This site poses a problem of mixed chemistry: the target, a TraR/DksA C4-type zinc finger protein from Actinomycetota, presents a mostly helical surface on which leucines and methionines lie among acidic, basic and amide side chains. A binder has to cover the nonpolar parts while accommodating the polar groups around them. The starting design is a 63-residue minibinder that meets this surface with two helices. All structures and effects described here come from computation, not from experiment.

Target sequence: MADHTGTPRPEALDADLLSDLRGQMESERAQLRQQILRLEAFRDESWKEPRSDDDAETGSATFERERTISLAQNSRSMVARIDRALARMDAGTYGLCSNCGRPIDRDRLLALPHAGTCMDCQRRAERSR

Starting binder: NPNEIIQKRMRKLRKYRRKLMRRRAAAAASSSSSSSAEAVEDGEAEITDVDQVLDLFRFILNQ

Backbone model:
């Protein structure tokens, strides 16, 4: 049972802003899903046309295939981050750092609505690696 | 218009990137020791993340 009365939303994220960020992330997710489909189709077509002897002759074809794979992976990662952020909106915890519980900077959320940690906690996690 | 939404996002990301760059420059300018160099390096990690998102959006728009 979720008890939202014990975890109120921060004052800095009013309902209008939350609605805007939700719509923005949903639209971006839809675009990223379409991009993933296109990238996977390009990868499959690239595999059919170039042969390994063509790849040896044109190193450019191998580079484009690897770039396509990397872009698809990055797009899938971004979709996962968006899904987590939307789930936090549904749970009433969006905008709070998942590590320390403090509000995430408004400027950071406007630029990176999928952000799940404040900049300080992000930096600490990167240092401990 | 889905392209317009992505373009708006890219403008917001570029604005945030400029803020990060100014913050990094200010930290470097006020440095008297190595602790400011650490703050500059931490800011670079966030700028790199922003640049990766911008690259994804550029690719979407070029389709």
């Amino acid at each position: 049972m979720a008890d939202h009365t014990g975890t109120p939303r921060p004052e800095a994220l009013d309902a209008d802003l939350l609605s805007d960020l939700r719509g923005q992330m949903e639209s971006e997710r839809a675009q990223l899903r379409q991009q993933i489909l296109r990238l996977e189709a390009f990868r499959d077509e690239s595999w059919k046309e170039p042969r390994s002897d063509d790849d040896a002759e044109t190193g450019s074809a191998t580079f484009e295939r690897e770039r396509t794979i990397s872009l698809a992976q990055n797009s899938r990662s971004m979709v996962a981050r968006i899904d987590r952020a939307l789930a936090r909106m549904d749970a009433g915890t969006y905008g709070l750092c998942s590590n320390c519980g403090r509000p995430i900077d408004r400027d950071r959320l406007l630029a990176l609505p999928h952000a799940g940690t404040c900049m300080d906690c992000q930096r600490r996690a990167e240092r401990s690696r | 218009n889905p392209n317009e939404i992505i373009q708006k996002r890219m403008r917001k990301l570029r604005k945030y990137r400029r803020k990060l760059m100014r913050r990094r420059a200010a930290a470097a300018a006020s440095s008297s020791s190595s602790s400011s160099a650490e703050a500059v390096e931490d800011g670079e990690a966030e700028i790199t993340d922003v640049d990766q998102v911008l690259d994804l959006f550029r690719f979407i728009l070029n389709q």

## Mutant 1: V53Y

Val53, on the binder's second helix, rests against the target's Met78. V53Y is flagged as a predicted loss of affinity, and the starting design remains the best so far.

The tyrosine keeps Met78, reaches the target's Leu112 and His114, and hydrogen bonds to Arg81 and His114. These added contacts do not explain the decline, though the ring may be too bulky to fit comfortably.

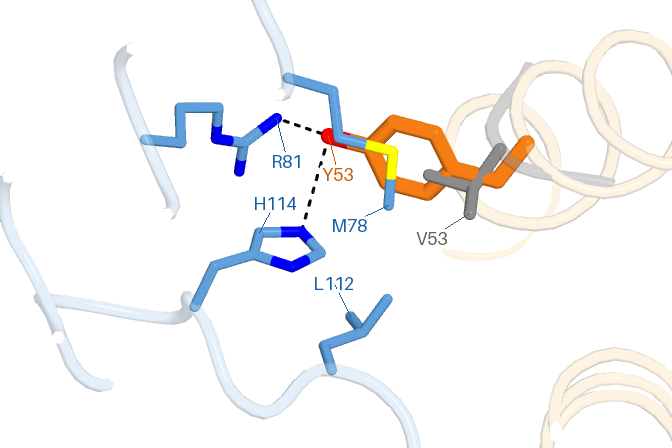
V53Y beside target Met78, Arg81, Leu112 and His114, with the old side chain gray, the new one orange and target residues blue. In every panel, a dashed line is a polar contact in that particular model; the text counts only contacts that most of the models share.

## Mutant 2: P2V and L56M

Pro2, at the start of the first helix, touches the target's Gln31 and makes a backbone hydrogen bond to it. Leu56, on the second helix, lies against the target's Asn74 and Met78. Relative to the best design so far, predicted binding deteriorates, and the pair is dropped.

Val2 touches Gln31 without the hydrogen bond, and Met56 keeps only Asn74. The binder's Lys12 gains a hydrogen bond to Gln24, but its Val53, Phe59 and Ile60 lose their packing with Met78, Gln35 and Leu32, respectively. The second helix seems to sit less snugly, and either substitution could be responsible.

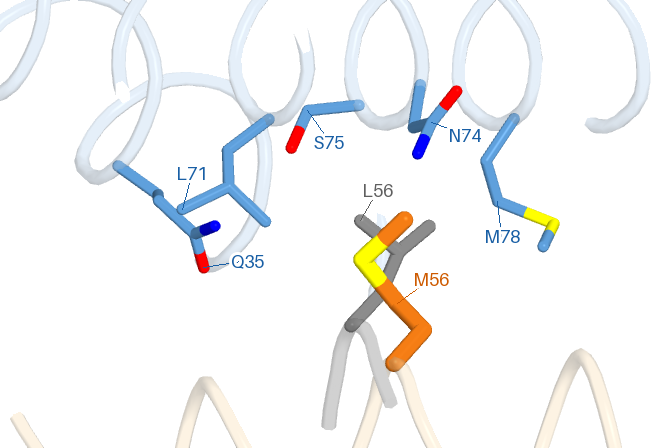
L56M with target Gln35, Leu71, Asn74, Ser75 and Met78.

## Mutant 3: Y16L and I60K

Tyr16, on the first helix, lies across the target's Asp107, Arg108 and Ala111. Ile60, near the end of the second, contacts the target's Leu32 and Gln35, with a backbone hydrogen bond to the latter. The predicted effect on target binding is a severe impairment, so neither is kept.

The mutant cannot be placed reliably on the target. Removing an aromatic ring and putting a charge beside Leu32 are both plausible causes, which this mutant cannot separate.

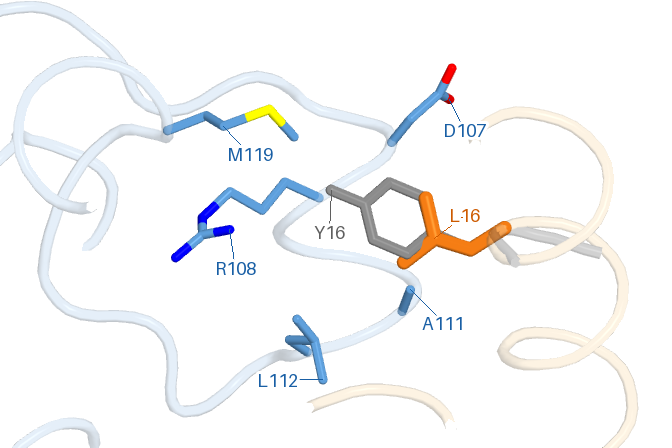
Y16L laid onto the earlier design's pose, with target Asp107, Arg108, Ala111, Leu112 and Met119.

## Mutant 4: I6M and F57L

Ile6, on the first helix, only grazes the target's Glu28 and Gln31, while Phe57, on the second, leans on Glu28. The takeaway is that computed binding weakens, and the starting design stays.

Met6 settles against Gln31, but Leu57 has no consistent partner, and the binder's Pro2 loses its backbone hydrogen bond to Gln31. Leucine may lack the ring's reach, although the methionine could also contribute to the loss.

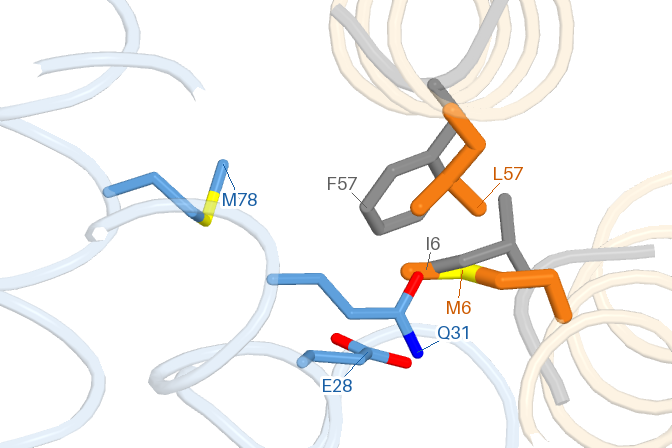
I6M and F57L with target Glu28, Gln31 and Met78.

## Mutant 5: D42A

Asp42, on the second helix, touches the target's Arg123 without forming a salt bridge. What D42A does, in the model, is boost binding, and this mutant becomes the best design so far.

Ala42 keeps Arg123 and adds the target's Met119, while the binder's Glu41 also comes against Arg123. An unpaired carboxylate is costly to strip of water, so a small nonpolar group probably suits this spot better. Alanine also favors helix formation.

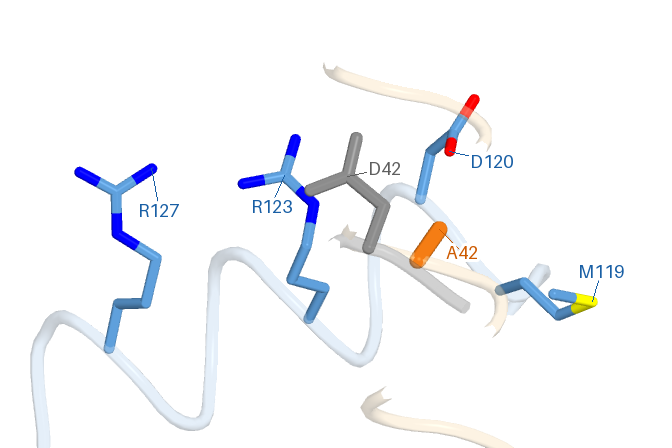
D42A with target Met119, Asp120, Arg123 and Arg127.

## Mutant 6: A45S

Ala45, on the second helix, makes no lasting contact with the target. A45S has a neutral influence on predicted binding and is not carried forward.

Ser45 hydrogen bonds to the target's Glu126, while a salt bridge between the binder's Arg23 and the target's Asp107 disappears. The changes may offset each other, or the new bond may be worth little more than the bonds to water it replaces.

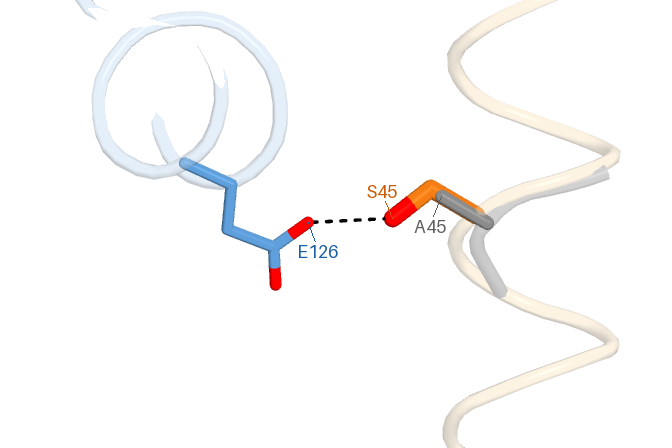
A45S with target Glu126.

## Mutant 7: E46D

Glu46, on the second helix, forms a salt bridge with the target's Arg108 and touches Met119. E46D registers as making little difference to predicted affinity, so glutamate stays.

The shorter Asp46 preserves the salt bridge and lies against Arg108 and Leu112 instead of Met119. On the first helix, Pro2, Leu13 and Tyr16 lose touch with the target's Gln31, Ala111 and Asp107, respectively. The charge pair may matter more than side-chain length, though only acids are tried here.

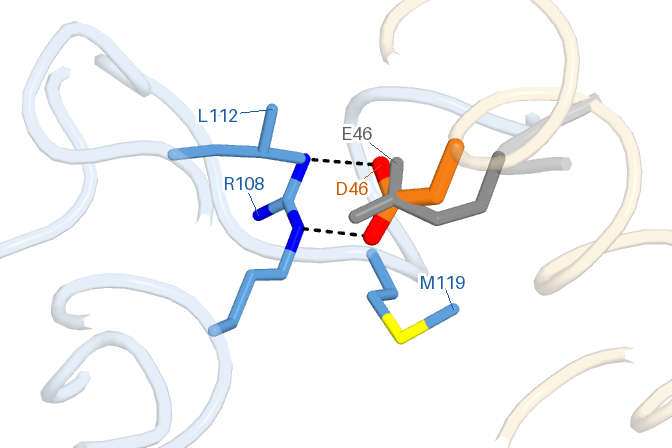
E46D with target Arg108, Leu112 and Met119.

## Mutant 8: T48R and D49I

These positions are neighbors on the second helix. Thr48 has no regular target partner, and Asp49 forms a salt bridge with the target's Arg81. Against the best design so far, predicted binding improves, and both substitutions join D42A.

Arg48 pairs with the target's Glu126, and Ile49 gives up Arg81 to nestle against Leu112 and Gln122. The binder's Pro2 slips off Gln31, and its Ala42 off Met119. A new charge pair and better cover for Leu112 could each help, so the credit belongs to the pair.

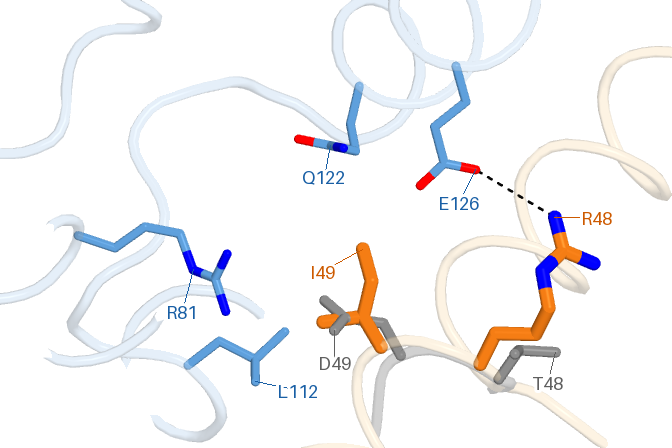
T48R and D49I with target Arg81, Leu112, Gln122 and Glu126.

## Mutant 9: I60V

The binder's Ile60 now sits against the target's Gln31, Leu32 and Gln35. For target binding, I60V is a predicted wash, and isoleucine is retained.

Val60 loses that packing but makes a backbone hydrogen bond to Gln35, and the binder's Pro2 returns to Gln31. These gains may make up for the smaller side chain.

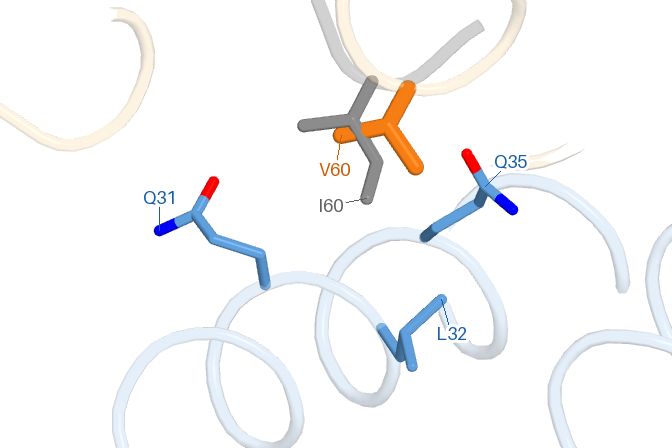
I60V with target Gln31, Leu32 and Gln35.

## Mutant 10: E41P

Glu41, on the second helix, lies along the target's Arg123 and Arg127 and forms a salt bridge with Arg127. The upshot of E41P is that modelled binding deteriorates sharply, and it is discarded.

Pro41 makes no stable target contact, and the binder's Ala42 loses Arg123, although its Glu46 gains packing with Arg108. Proline removes both the charge and a backbone amide hydrogen, so the damage probably reflects a lost salt bridge, a distorted helix, or both.

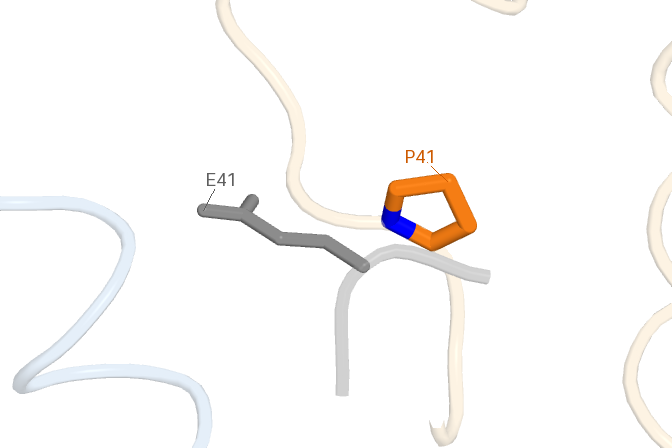
E41P with the old binder laid onto the new pose, where no target residue is close enough to be drawn.

## Mutant 11: I6L and R9I

On the first helix, Ile6 touches the target's Gln31. Arg9 contacts the target's Glu28 and Pro113, with a salt bridge to Glu28 and a hydrogen bond to the backbone of Ala111. Together the substitutions leave predicted binding about where it was, and neither is adopted.

Leu6 keeps Gln31, Ile9 rests against Gln24 and Glu28, and the binder's Pro2 regains Gln31. The arginine's polar bonds appear to be replaceable, unless Leu6 is masking their loss.

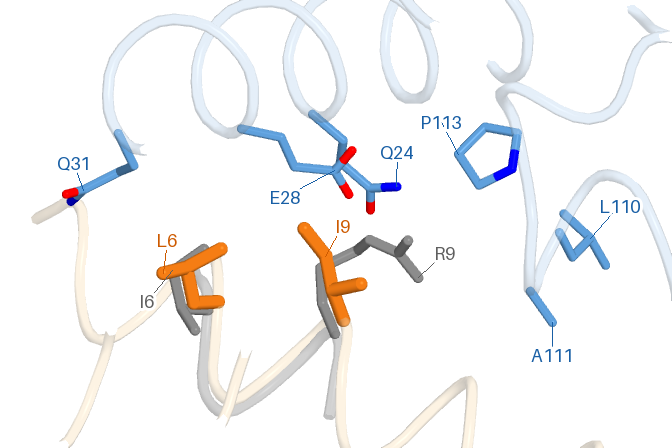
I6L and R9I with target Gln24, Glu28, Gln31, Leu110, Ala111 and Pro113.

## Mutant 12: Y16L

The binder's Tyr16 still spans the target's Asp107, Arg108 and Ala111. Made on its own, Y16L is predicted to strongly disfavor binding, so tyrosine stays.

Leu16 reaches only Ala111, and a new contact between the binder's Ile5 and the target's Gln24 does not compensate. The broad, flat ring probably covers the charged pair in a way that a shorter aliphatic chain cannot. This substitution may be enough to account for much of the loss in mutant 3.

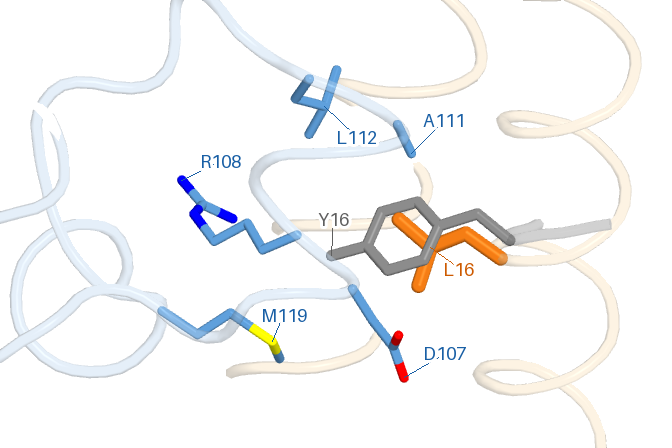
Y16L with target Asp107, Arg108, Ala111, Leu112 and Met119.

## Mutant 13: Y16D and Q63E

This mutant changes the binder's Tyr16, with the same target partners, and its terminal Gln63, which touches the target's Arg38. The pair is flagged for a large predicted loss of affinity and is set aside.

No trustworthy bound arrangement emerges. Aspartate lacks the ring and would bring negative charge close to the target's Asp107, which makes it the likelier cause, but the effect of Q63E is not isolated.

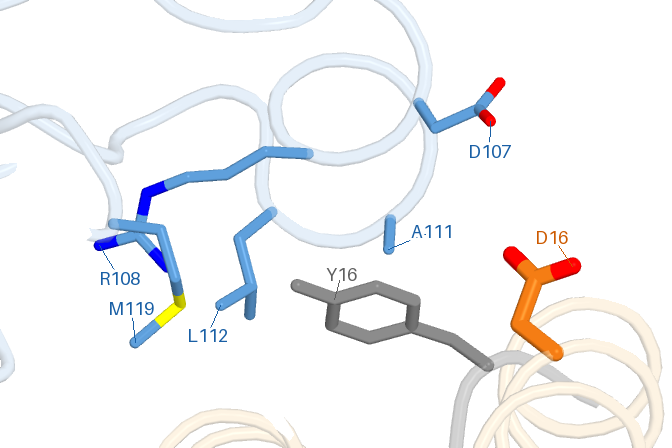
Y16D with target Asp107, Arg108, Ala111, Leu112 and Met119.

## Mutant 14: L13F

Leu13, on the first helix, fits against the target's Ala111 and Leu112. Compared with the best design so far, predicted binding falls steeply with L13F, and leucine is kept.

Phe13 touches only Leu112, and the binder's Tyr16, a turn away, loses Asp107. The rigid ring is probably too large for this space and shifts the helix, despite being hydrophobic like its partners.

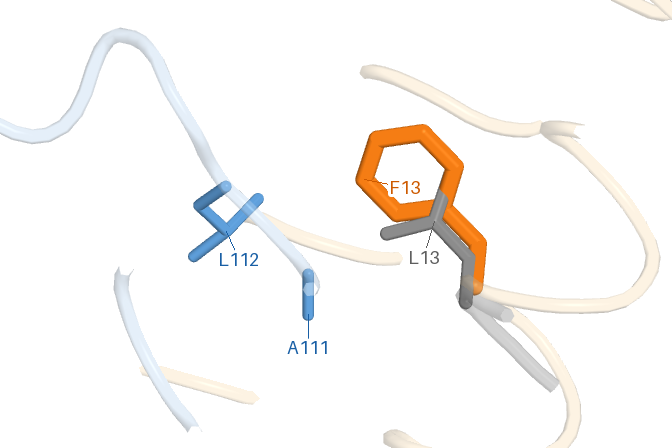
L13F with target Ala111 and Leu112.

## Mutant 15: R9S

The binder's Arg9 again starts out paired with the target's Glu28, touching Pro113 and hydrogen bonded to the Ala111 backbone. On the target, R9S is a predicted improvement, and it gives the new best design so far.

Ser9 hydrogen bonds to Gln24 and Glu28, while the binder's Pro2 meets Gln31 and its Ile6 meets Glu28. A short side chain may let the helix settle closer while still satisfying these polar groups. That fits mutant 11, where isoleucine is also shorter than arginine but offers no side-chain hydrogen bonds.

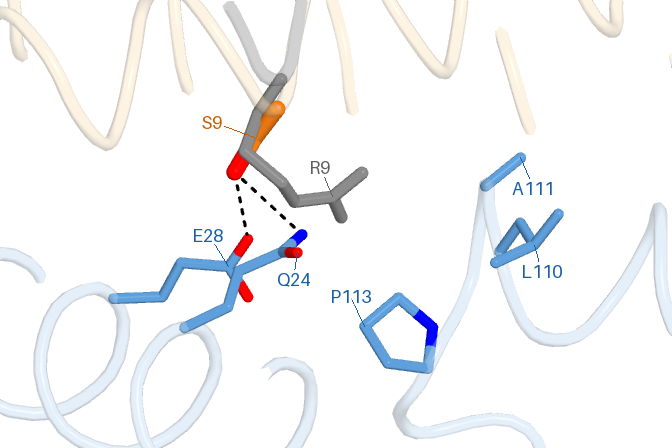
R9S with target Gln24, Glu28, Leu110, Ala111 and Pro113.

## Mutant 16: Y16L and F59W

Tyr16 covers the target's Asp107, Arg108 and Ala111, and Phe59, on the second helix, contacts the target's Gln35, Leu39 and Leu71. The takeaway here is a major drop in computed binding, and neither substitution is kept.

The model finds no dependable way to seat this mutant. Since Y16L alone is predicted to be very damaging, the result says little about tryptophan at position 59.

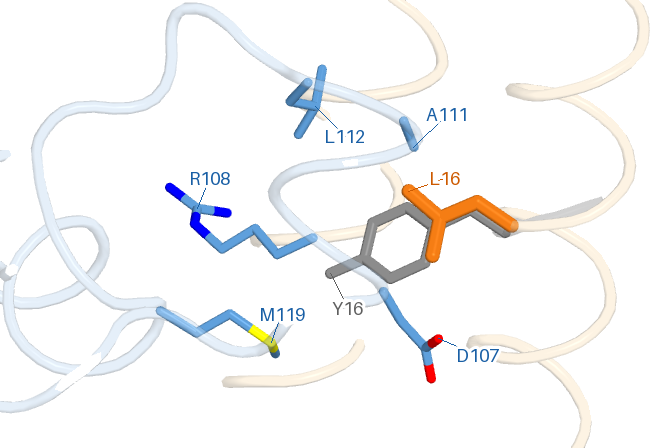
Y16L laid onto the earlier design's pose, with target Asp107, Arg108, Ala111, Leu112 and Met119.

## Mutant 17: V53N and F59A

On the second helix, Val53 touches the target's Met78, and Phe59 lies against Gln35, Leu39 and Leu71. The pair basically leaves predicted binding unchanged and is not carried forward.

Asn53 trades Met78 for Leu112 and a hydrogen bond to the target's His114. Ala59 keeps Leu71 and makes a backbone hydrogen bond to Gln35. Either both positions tolerate these changes or a gain at one hides a loss at the other. Tyr53 also bonds to His114, so its poorer result may come from its size.

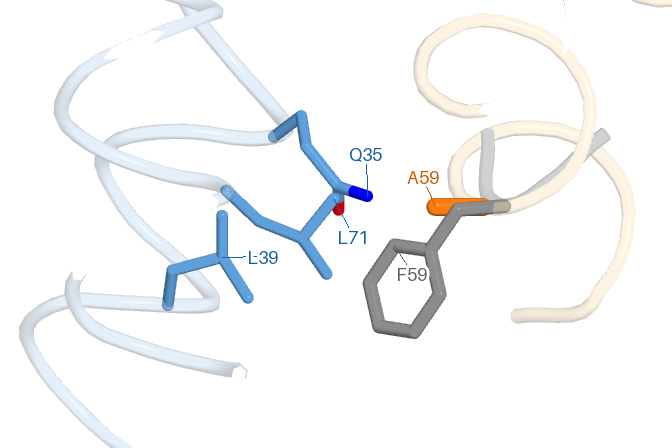
F59A with target Gln35, Leu39 and Leu71.

## The resulting design

The best design overall is mutant 15, which carries R9S, D42A, T48R and D49I. It is predicted to bind far better than the start, and its interface is modelled with confidence. The Arg48 salt bridge of mutant 8 is not among its final contacts, so that pairing is uncertain.

Final binder: NPNEIIQKSMRKLRKYRRKLMRRRAAAAASSSSSSSAEAVEAGEAEIRIVDQVLDLFRFILNQ

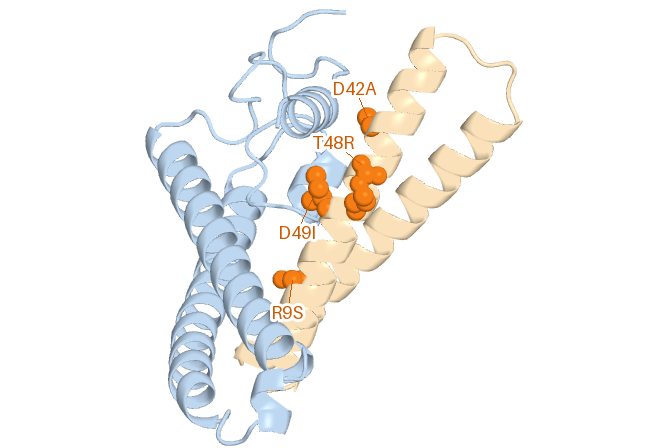
The whole final complex, with the target pale blue, the binder pale orange and the side chains that differ from the start as orange spheres.

## What this target wants

On the binder's first helix, the predictions favor tyrosine at 16 over the target's Asp107, Arg108 and Ala111, leucine at 13 against Ala111 and Leu112, and a small hydrogen-bonding residue at 9 facing Gln24 and Glu28.

On the second helix, they favor glutamate at 41 for the target's Arg123 and Arg127, a small nonpolar residue at 42, and the combination of Arg48 with Ile49, the latter covering Leu112. Either acid at 46 can pair with Arg108. Val53, Leu56 and Phe57 of the binder surround the target's Met78, and changes at 56 and 57 fare worse, though only in double mutants. Positions 59 and 60 appear to tolerate smaller side chains, the former only tested that way alongside V53N.

The predictions argue against losing the ring at 16, adding one at 13 or 53, and placing proline at 41. They tend to reward a side chain that fits its space, and an extra hydrogen bond or salt bridge is no guarantee of better predicted binding.